# Side-chain substitutions in a minibinder against a CDC20/Fizzy WD40 domain

The starting design is a 63-residue minibinder with three helices and a short strand that pairs with a strand of its target, a CDC20/Fizzy WD40 domain-containing protein from Pentapetalae.

Target sequence: MDSQIVNNDVRVRSHIVETYSGHHQEVCGLKWSASGQQLASGGNDNLLHIWDRSVASSNSPTQWLHRLEDHTAAVKALAWCPFQGNLLASGGGGGDRCIKFWNTHTGACLNSIDTGSQVCALLWNKNERELLSSHGFTQNQLTLWKYPSMVKMAELTGHTSRVLFLAQSPDGCTVASAAGDETLRFWNVFGTPEIAKPAPKANPEPFAHLNRIR

Starting binder: QSEAFREYVRRKLERLAQRKKEEREANGEVDPNGGQYLAVITLADLKQEFNEEELVMLMRMLQ

Computed backbone of the complex, before any changes:
Amino acid sequence: MDSQIVNNDVRVRSHIVETYSGHHQEVCGLKWSASGQQLASGGNDNLLHIWDRSVASSNSPTQWLHRLEDHTAAVKALAWCPFQGNLLASGGGGGDRCIKFWNTHTGACLNSIDTGSQVCALLWNKNERELLSSHGFTQNQLTLWKYPSMVKMAELTGHTSRVLFLAQSPDGCTVASAAGDETLRFWNVFGTPEIAKPAPKANPEPFAHLNRIR
Amino acid sequence: QSEAFREYVRRKLERLAQRKKEEREANGEVDPNGGQYLAVITLADLKQEFNEEELVMLMRMLQ
Repeated sequence: MDSQIVNNDVRVRSHIVETYSGHHQEVCGLKWSASGQQLASGGNDNLLHIWDRSVASSNSPTQWLHRLEDHTAAVKALAWCPFQGNLLASGGGGGDRCIKFWNTHTGACLNSIDTGSQVCALLWNKNERELLSSHGFTQNQLTLWKYPSMVKMAELTGHTSRVLFLAQSPDGCTVASAAGDETLRFWNVFGTPEIAKPAPKANPEPFAHLNRIR
Repeated sequence: QSEAFREYVRRKLERLAQRKKEEREANGEVDPNGGQYLAVITLADLKQEFNEEELVMLMRMLQ
């Protein structure tokens, strides 16, 4: 493992914290929206900030757009929804265990779900209205949720330690998970590309295109 | 530069995952998750298949 690149990533995060100084402890989650207009940051101080580039480049470069205090543990898991504008999902650590959904335009908490275990990572299915969460103690599972109902569609086990990272294949069908057990696991949890065909605009029922229900 | 290398590393990882999946199926190993599980790749597998530069790219892709 090349320590130079790991050090560069740490310096980038530290620079952002200093520039957008609103966290009292280390930033552990950091994600840009797809447009690059908004930045979400989660910290070991349990805070979630929404930053807007227009506000950051104005007279107050360190001014957050929203300071969201609802989480009761560190906020590492962050995922911007690919099918609904201004929608962010956040996940709380062991003392919190919740997935929360936010309207980042208004700062409103739209929903909060107690998952029963710390939320380590979040990943939206880019082809269907589904969210994947990864967890730690006790089961170290991945959980698939239907959005917006948050009905639990599946739980996937196999990891023996906290599942820290999730990544999605370019076609959206394969998920890779990385955990503290020093393994990568690959899952076909998001289904096939056929059921994930792009929806037309104003698609109020995307699941009507499915040959099967997840 | 980095986009082409990122794609190369990603394709290499996918080929390794596919090989591991085929090995699991050839050995008749049971999928405890009802068919949703495809493959497992250990740190040892990664070190055997990927050089240091490729491993660094993998780490960036996971974060």

Binder Leu38, Ala39 and Ile41 make backbone hydrogen bonds along the target strand carrying Leu184 and Phe186, and the first helix covers those two side chains. The loop before the binder strand lies against target Leu156 and Trp187, while the later helices reach target Glu182 and Phe165.

The structures and effects described here are plausible computed predictions that no experiment has verified. Each trial is compared with the reference, meaning the best design so far, and every substitution is in the binder.

## Trial 1: Leu43 to Pro

Changing Leu43 to Pro in the second helix leaves predicted stability about the same. Proline still touches target Glu182 but, having no amide hydrogen, gives up the backbone hydrogen bond to it. Binder Leu13 also loses contact with target Leu184. Both losses seem tolerable here, and the starting design remains the reference.

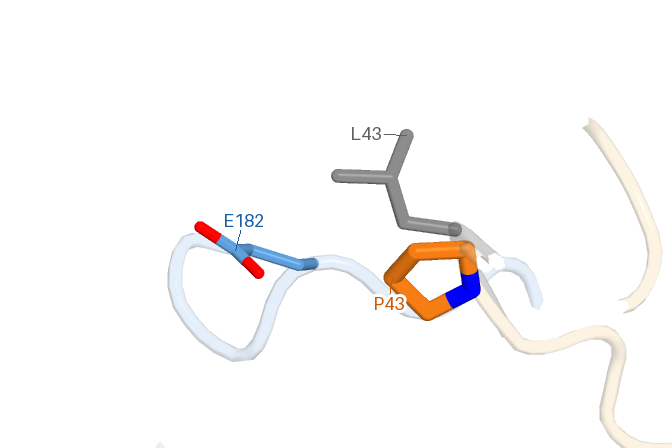
Leu43 to Pro beside target Glu182, with the old side chain in gray, the new one in orange and the target in blue. Each close-up shows one of several predicted models, with close polar atoms joined by dashes; a bond that most other predictions lack is treated as absent in the text.

## Trial 2: Leu43 to Phe

Leu43 to Phe is predicted to be neutral. Phenylalanine keeps both the contact and the backbone hydrogen bond with target Glu182, but its larger ring finds no additional partner. Leucine stays.

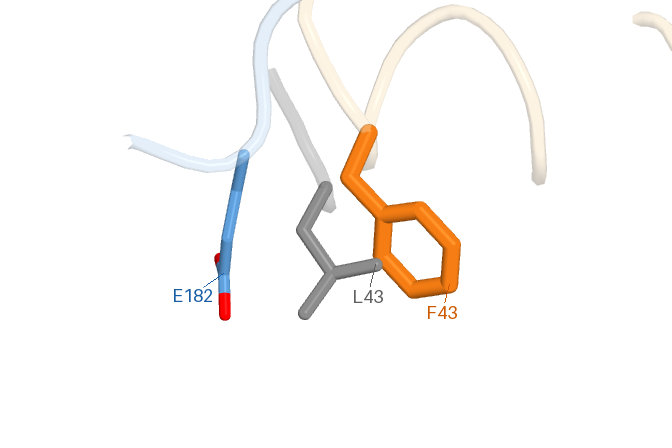
Leu43 to Phe next to target Glu182.

## Trial 3: Glu14 to Phe

In the first helix, Glu14 to Phe has no appreciable effect on predicted stability. Glutamate only grazes target Pro170, whereas phenylalanine lies against target Gln168, Ser169, Pro170, Thr174, Ala176 and Phe186. Binder Ala39 gains contact with target Phe186, and binder Tyr37 loses target Arg185. The contacts do not explain why so much extra coverage brings no benefit, and the substitution is not kept.

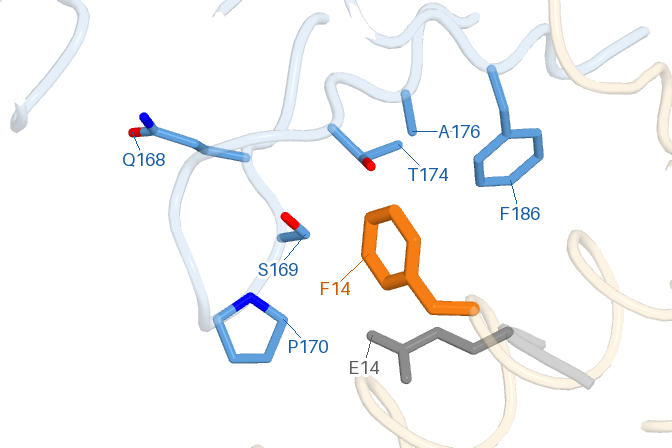
Glu14 to Phe among target Gln168, Ser169, Pro170, Thr174, Ala176 and Phe186.

## Trial 4: Ile41 to Leu

The strand substitution Ile41 to Leu is predicted neither to stabilize nor to destabilize the complex. Both residues hydrogen-bond through the backbone to target Leu184 and touch target Phe186. Leucine also rests against Leu184, with no evident gain, so Ile41 remains.

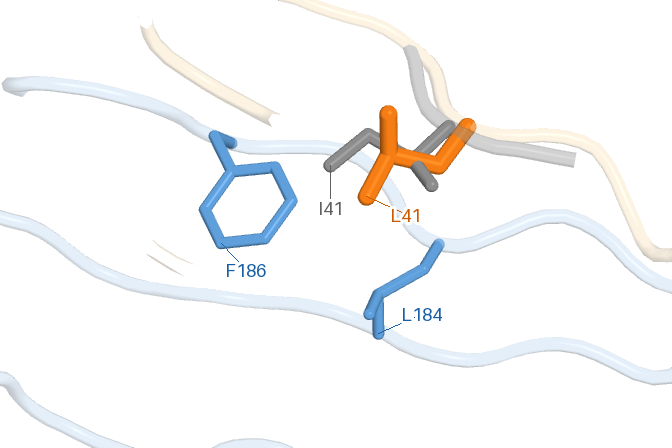
Ile41 to Leu with target Leu184 and Phe186.

## Trial 5: Gln36 to His

Gln36 to His, in the loop before the strand, is predicted to stabilize the complex. Histidine keeps glutamine's contacts with target Leu156 and Val189, while the binder shifts and the backbone hydrogen bond to target Asn188 disappears. A flat ring may suit these nonpolar neighbours better than a flexible amide, though the contacts alone do not show why. The His36 design becomes the reference.

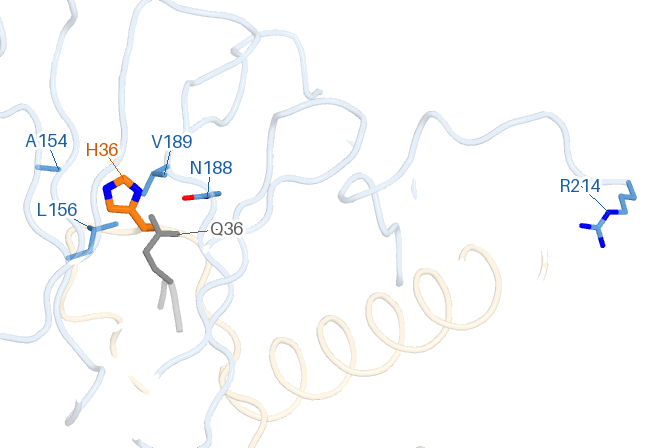
Gln36 to His near target Leu156, Asn188 and Val189.

## Trial 6: Ala39 to Arg

Substituting Ala39 to Arg in the strand is predicted to destabilize the complex. Arginine retains the backbone hydrogen bond to target Phe186 and now leans on that residue, but the binder moves. Binder Asn33 loses the contacts it has in the reference with target Leu156 and Trp187, and binder His36 trades target Val189 for Trp187. Making room for the long side chain may disturb the loop, and alanine is retained.

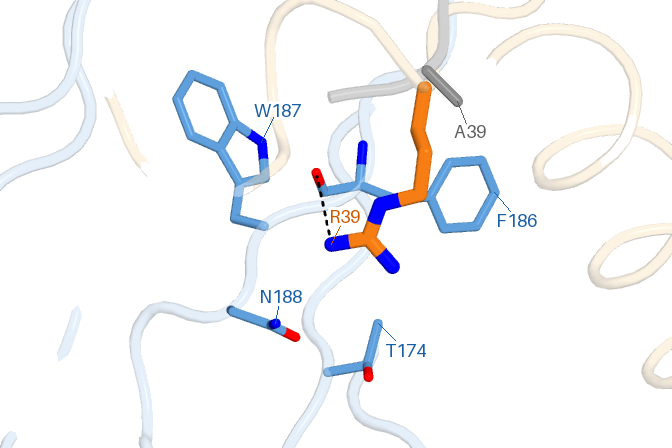
Ala39 to Arg near target Thr174, Phe186, Trp187 and Asn188, with the old binder laid onto the new pose.

## Trial 7: Leu13 to His

Leu13 to His, in the first helix, is predicted to destabilize the complex severely. Leucine covers target Leu184 and Phe186, and with histidine the binder can no longer be placed reliably. A rigid, polar ring is probably a poor match for this hydrophobic patch. The reference is unchanged.

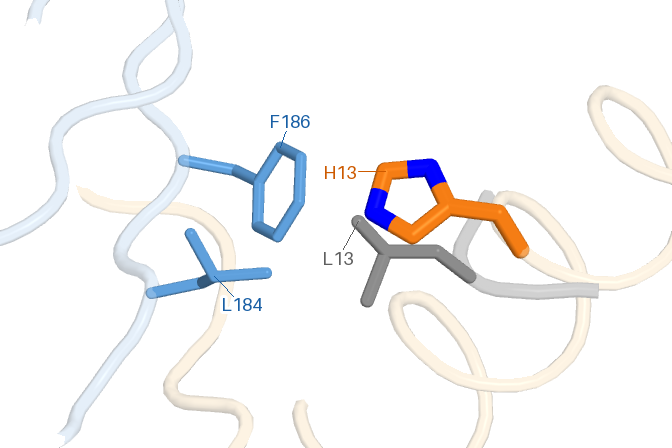
Leu13 to His with target Leu184 and Phe186.

## Trial 8: Ala17 to Glu

One helical turn along, Ala17 to Glu makes little difference to predicted stability. The binder shifts, but glutamate touches target Phe186 as alanine does. Its methylene groups may supply that contact while the charge stays solvated. Ala17 is kept.

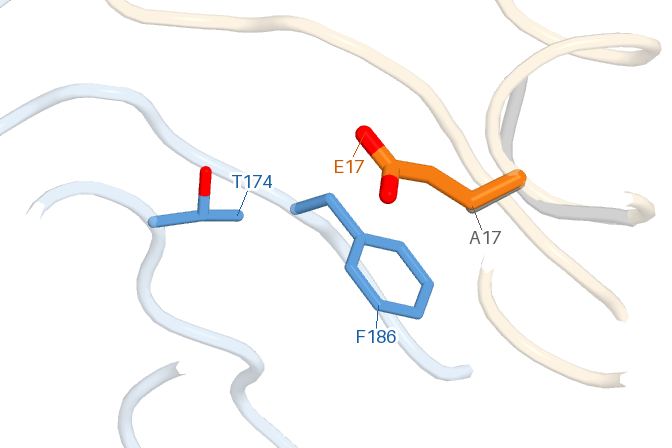
Ala17 to Glu beside target Thr174 and Phe186.

## Trial 9: Ala39 to Gln

With Ala39 to Gln, the complex is predicted to be strongly destabilized. Alanine contributes a backbone hydrogen bond to target Phe186, while the glutamine variant has no dependable bound arrangement to inspect. Crowding at the paired strands is a reasonable inference, although it does not explain why glutamine fares worse than the larger arginine. The substitution is dropped.

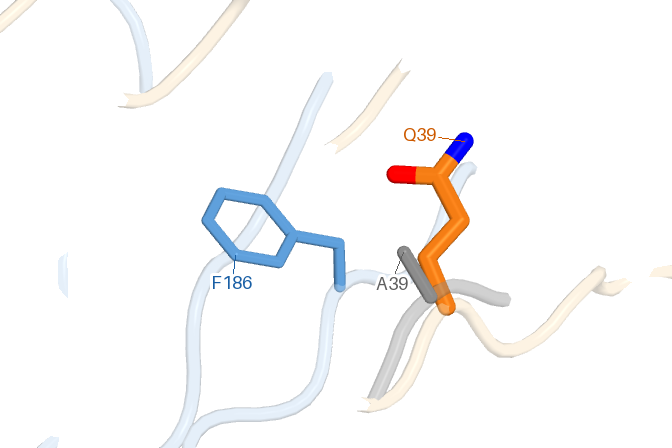
Ala39 to Gln next to target Phe186.

## Trial 10: Asn33 to Ile

The loop substitution Asn33 to Ile is predicted to destabilize the complex. Asparagine touches target Leu156 and Trp187 and hydrogen-bonds to the backbone of target Thr157. Isoleucine keeps the packing in a shifted pose, but its hydrocarbon side chain cannot form that bond, which probably accounts for the cost. Asn33 stays.

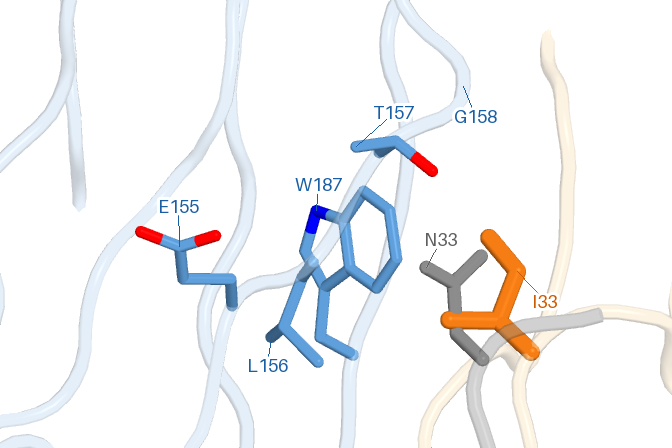
Asn33 to Ile near target Leu156, Thr157 and Trp187.

## Trial 11: Leu13 to Trp

A large destabilization is predicted for Leu13 to Trp. Leucine's fit against target Leu184 and Phe186 gives way to an uncertain placement of the whole binder, so leucine remains. Taken with histidine, this suggests that the site needs a particular size and aliphatic shape, and that hydrophobicity alone is not enough.

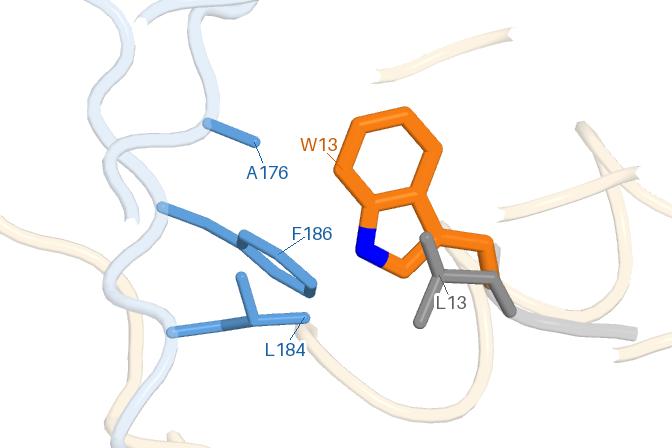
Leu13 to Trp with target Ala176, Leu184 and Phe186.

## Trial 12: His36 to Leu

Back in the loop, His36 to Leu is predicted to stabilize the complex. As the binder resettles, leucine keeps the contact with target Leu156, gives up target Val189 and restores the backbone hydrogen bond to target Asn188. Glutamine makes that bond too, so the bond alone cannot explain the preference. A nonpolar side chain against Leu156 probably helps. Leu36 is carried forward in the new reference.

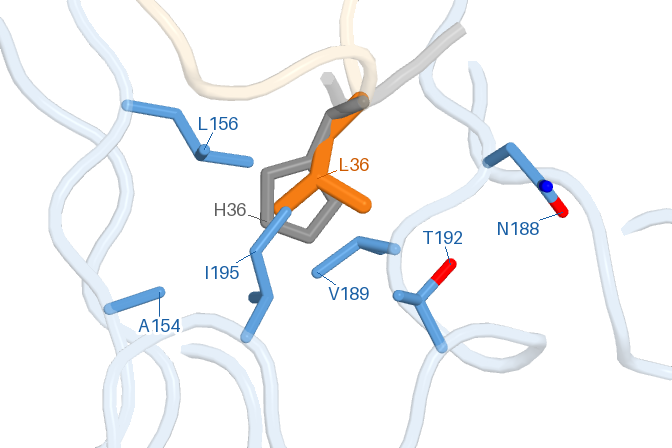
His36 to Leu near target Leu156, Asn188 and Val189.

## Trial 13: Ala39 to Val

Ala39 to Val is predicted to destabilize the complex. Valine preserves the backbone hydrogen bond and adds packing against target Phe186, but the binder shifts and its Tyr37 loses target Arg185. Valine normally suits a strand, so the result suggests that even modest extra bulk is hard to accommodate here. The reference keeps alanine.

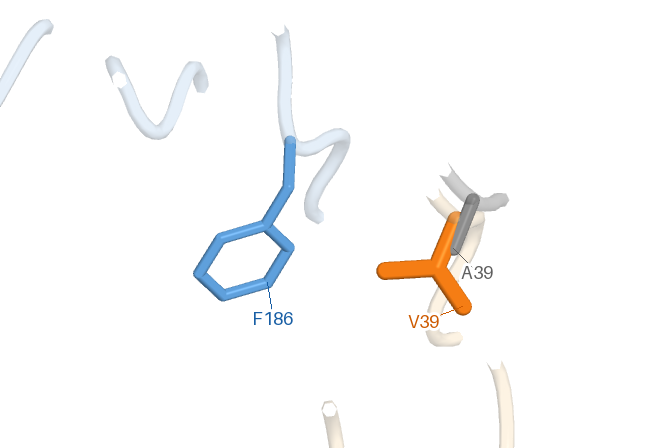
Ala39 to Val beside target Phe186.

## Trial 14: Ile41 to Val

Predicted stability is essentially unchanged by Ile41 to Val. The shorter side chain still reaches target Phe186, and the backbone hydrogen bond to target Leu184 persists. Isoleucine stays, though all three branched aliphatic residues appear to serve equally well.

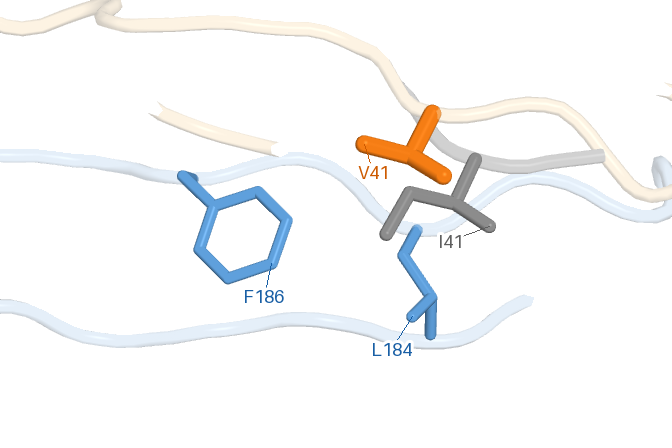
Ile41 to Val with target Leu184 and Phe186.

## Trial 15: Val40 to Asp

In the strand, Val40 to Asp is predicted to destabilize the complex greatly. Valine lies against target Thr183 and Arg185, whereas the aspartate variant yields no trustworthy pose. The nearby arginine might suggest a salt bridge, but aspartate's low strand propensity and the loss of nonpolar surface probably outweigh any attraction. Val40 is retained.

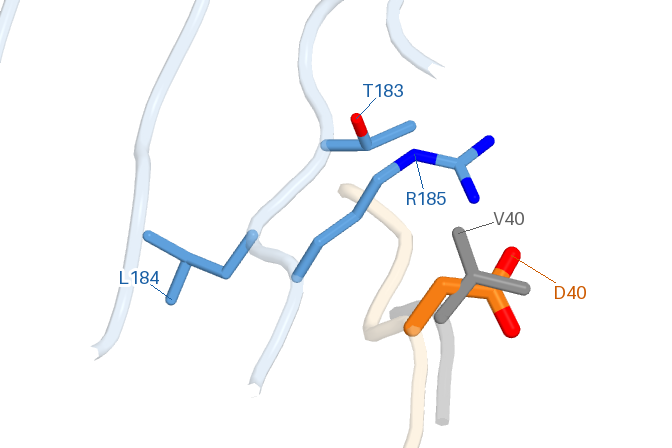
Val40 to Asp alongside target Thr183, Leu184 and Arg185.

## Trial 16: Ala39 to Tyr

For Ala39 to Tyr, the prediction is a sharply destabilized complex. Tyrosine keeps the backbone hydrogen bond and presses against target Phe186, while binder Leu13 and Ala17 both lose their contact with that residue. The new ring seems to displace the first helix from its hydrophobic partner, showing how one added contact can cost more valuable ones. Alanine stays.

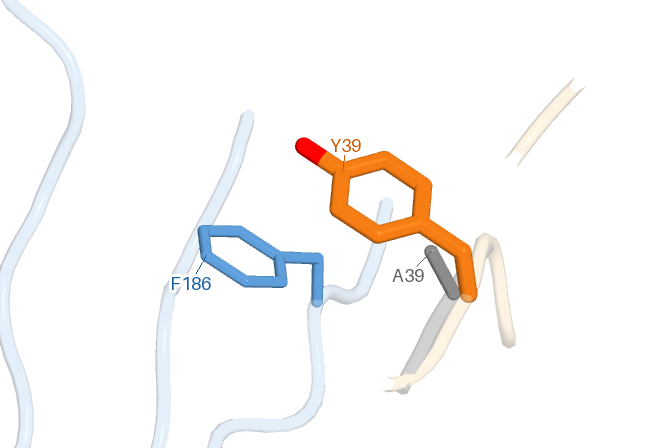
Ala39 to Tyr next to target Phe186.

## Trial 17: Asn33 to Asp

Changing Asn33 to Asp is predicted to destabilize the complex. Aspartate still touches target Leu156 but loses target Trp187 and the hydrogen bond to the target Thr157 backbone. It resembles asparagine in shape but, like isoleucine, lacks a side-chain hydrogen bond donor, which points to the amide as the useful feature. The substitution is not kept.

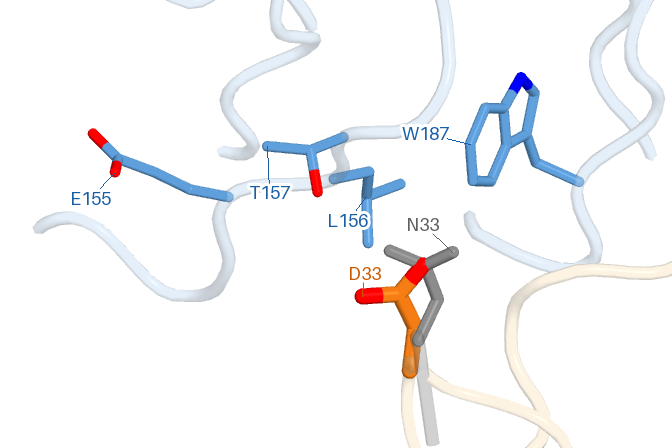
Asn33 to Asp near target Glu155, Leu156, Thr157 and Trp187.

## Trial 18: Tyr37 to Leu

Just before the strand, Tyr37 to Leu is predicted to stabilize the complex. Leucine meets the same target residues as tyrosine, Arg185 and Trp187, while binder Leu46 loses contact with target Leu184. These contacts do not explain the gain, though the smaller side chain may fit more comfortably against the arginine stem and the indole ring. Leu37 joins the reference.

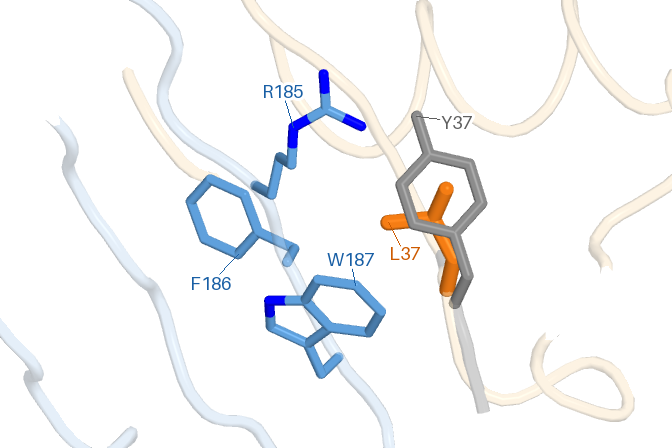
Tyr37 to Leu with target Arg185, Phe186 and Trp187.

## The resulting design

The best design carries Gln36 to Leu, reached by way of histidine, and Tyr37 to Leu. Its complex is predicted to be far more stable than that of the starting design, and the interface is modelled with confidence.

Final binder: QSEAFREYVRRKLERLAQRKKEEREANGEVDPNGGLLLAVITLADLKQEFNEEELVMLMRMLQ

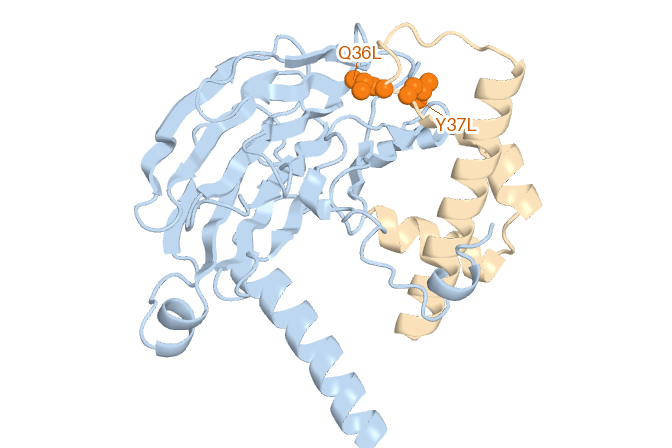
The whole final complex, with the target in pale blue, the binder in pale orange and the changed side chains, Leu36 and Leu37, as orange spheres.

## What this target wants from a binder

The predictions favor a binder strand, residues 38 to 41, paired with the target backbone at Leu184 and Phe186, with a helix covering those hydrophobic side chains. Among the residues tried, this core does best with leucine at binder position 13, alanine at 39 and valine at 40, while 41 accepts isoleucine, leucine or valine. In the binder loop, the predictions favor leucine at 36 against target Leu156, leucine at 37 against target Arg185 and Trp187, and asparagine at 33 to hydrogen-bond with the target Thr157 backbone.

Binder positions 14, 17 and 43 tolerate the substitutions tried without predicted benefit. The changes to avoid, according to the predictions, are rings at 13, anything larger than alanine at 39, aspartate at 40 and loss of the side-chain hydrogen bond at 33.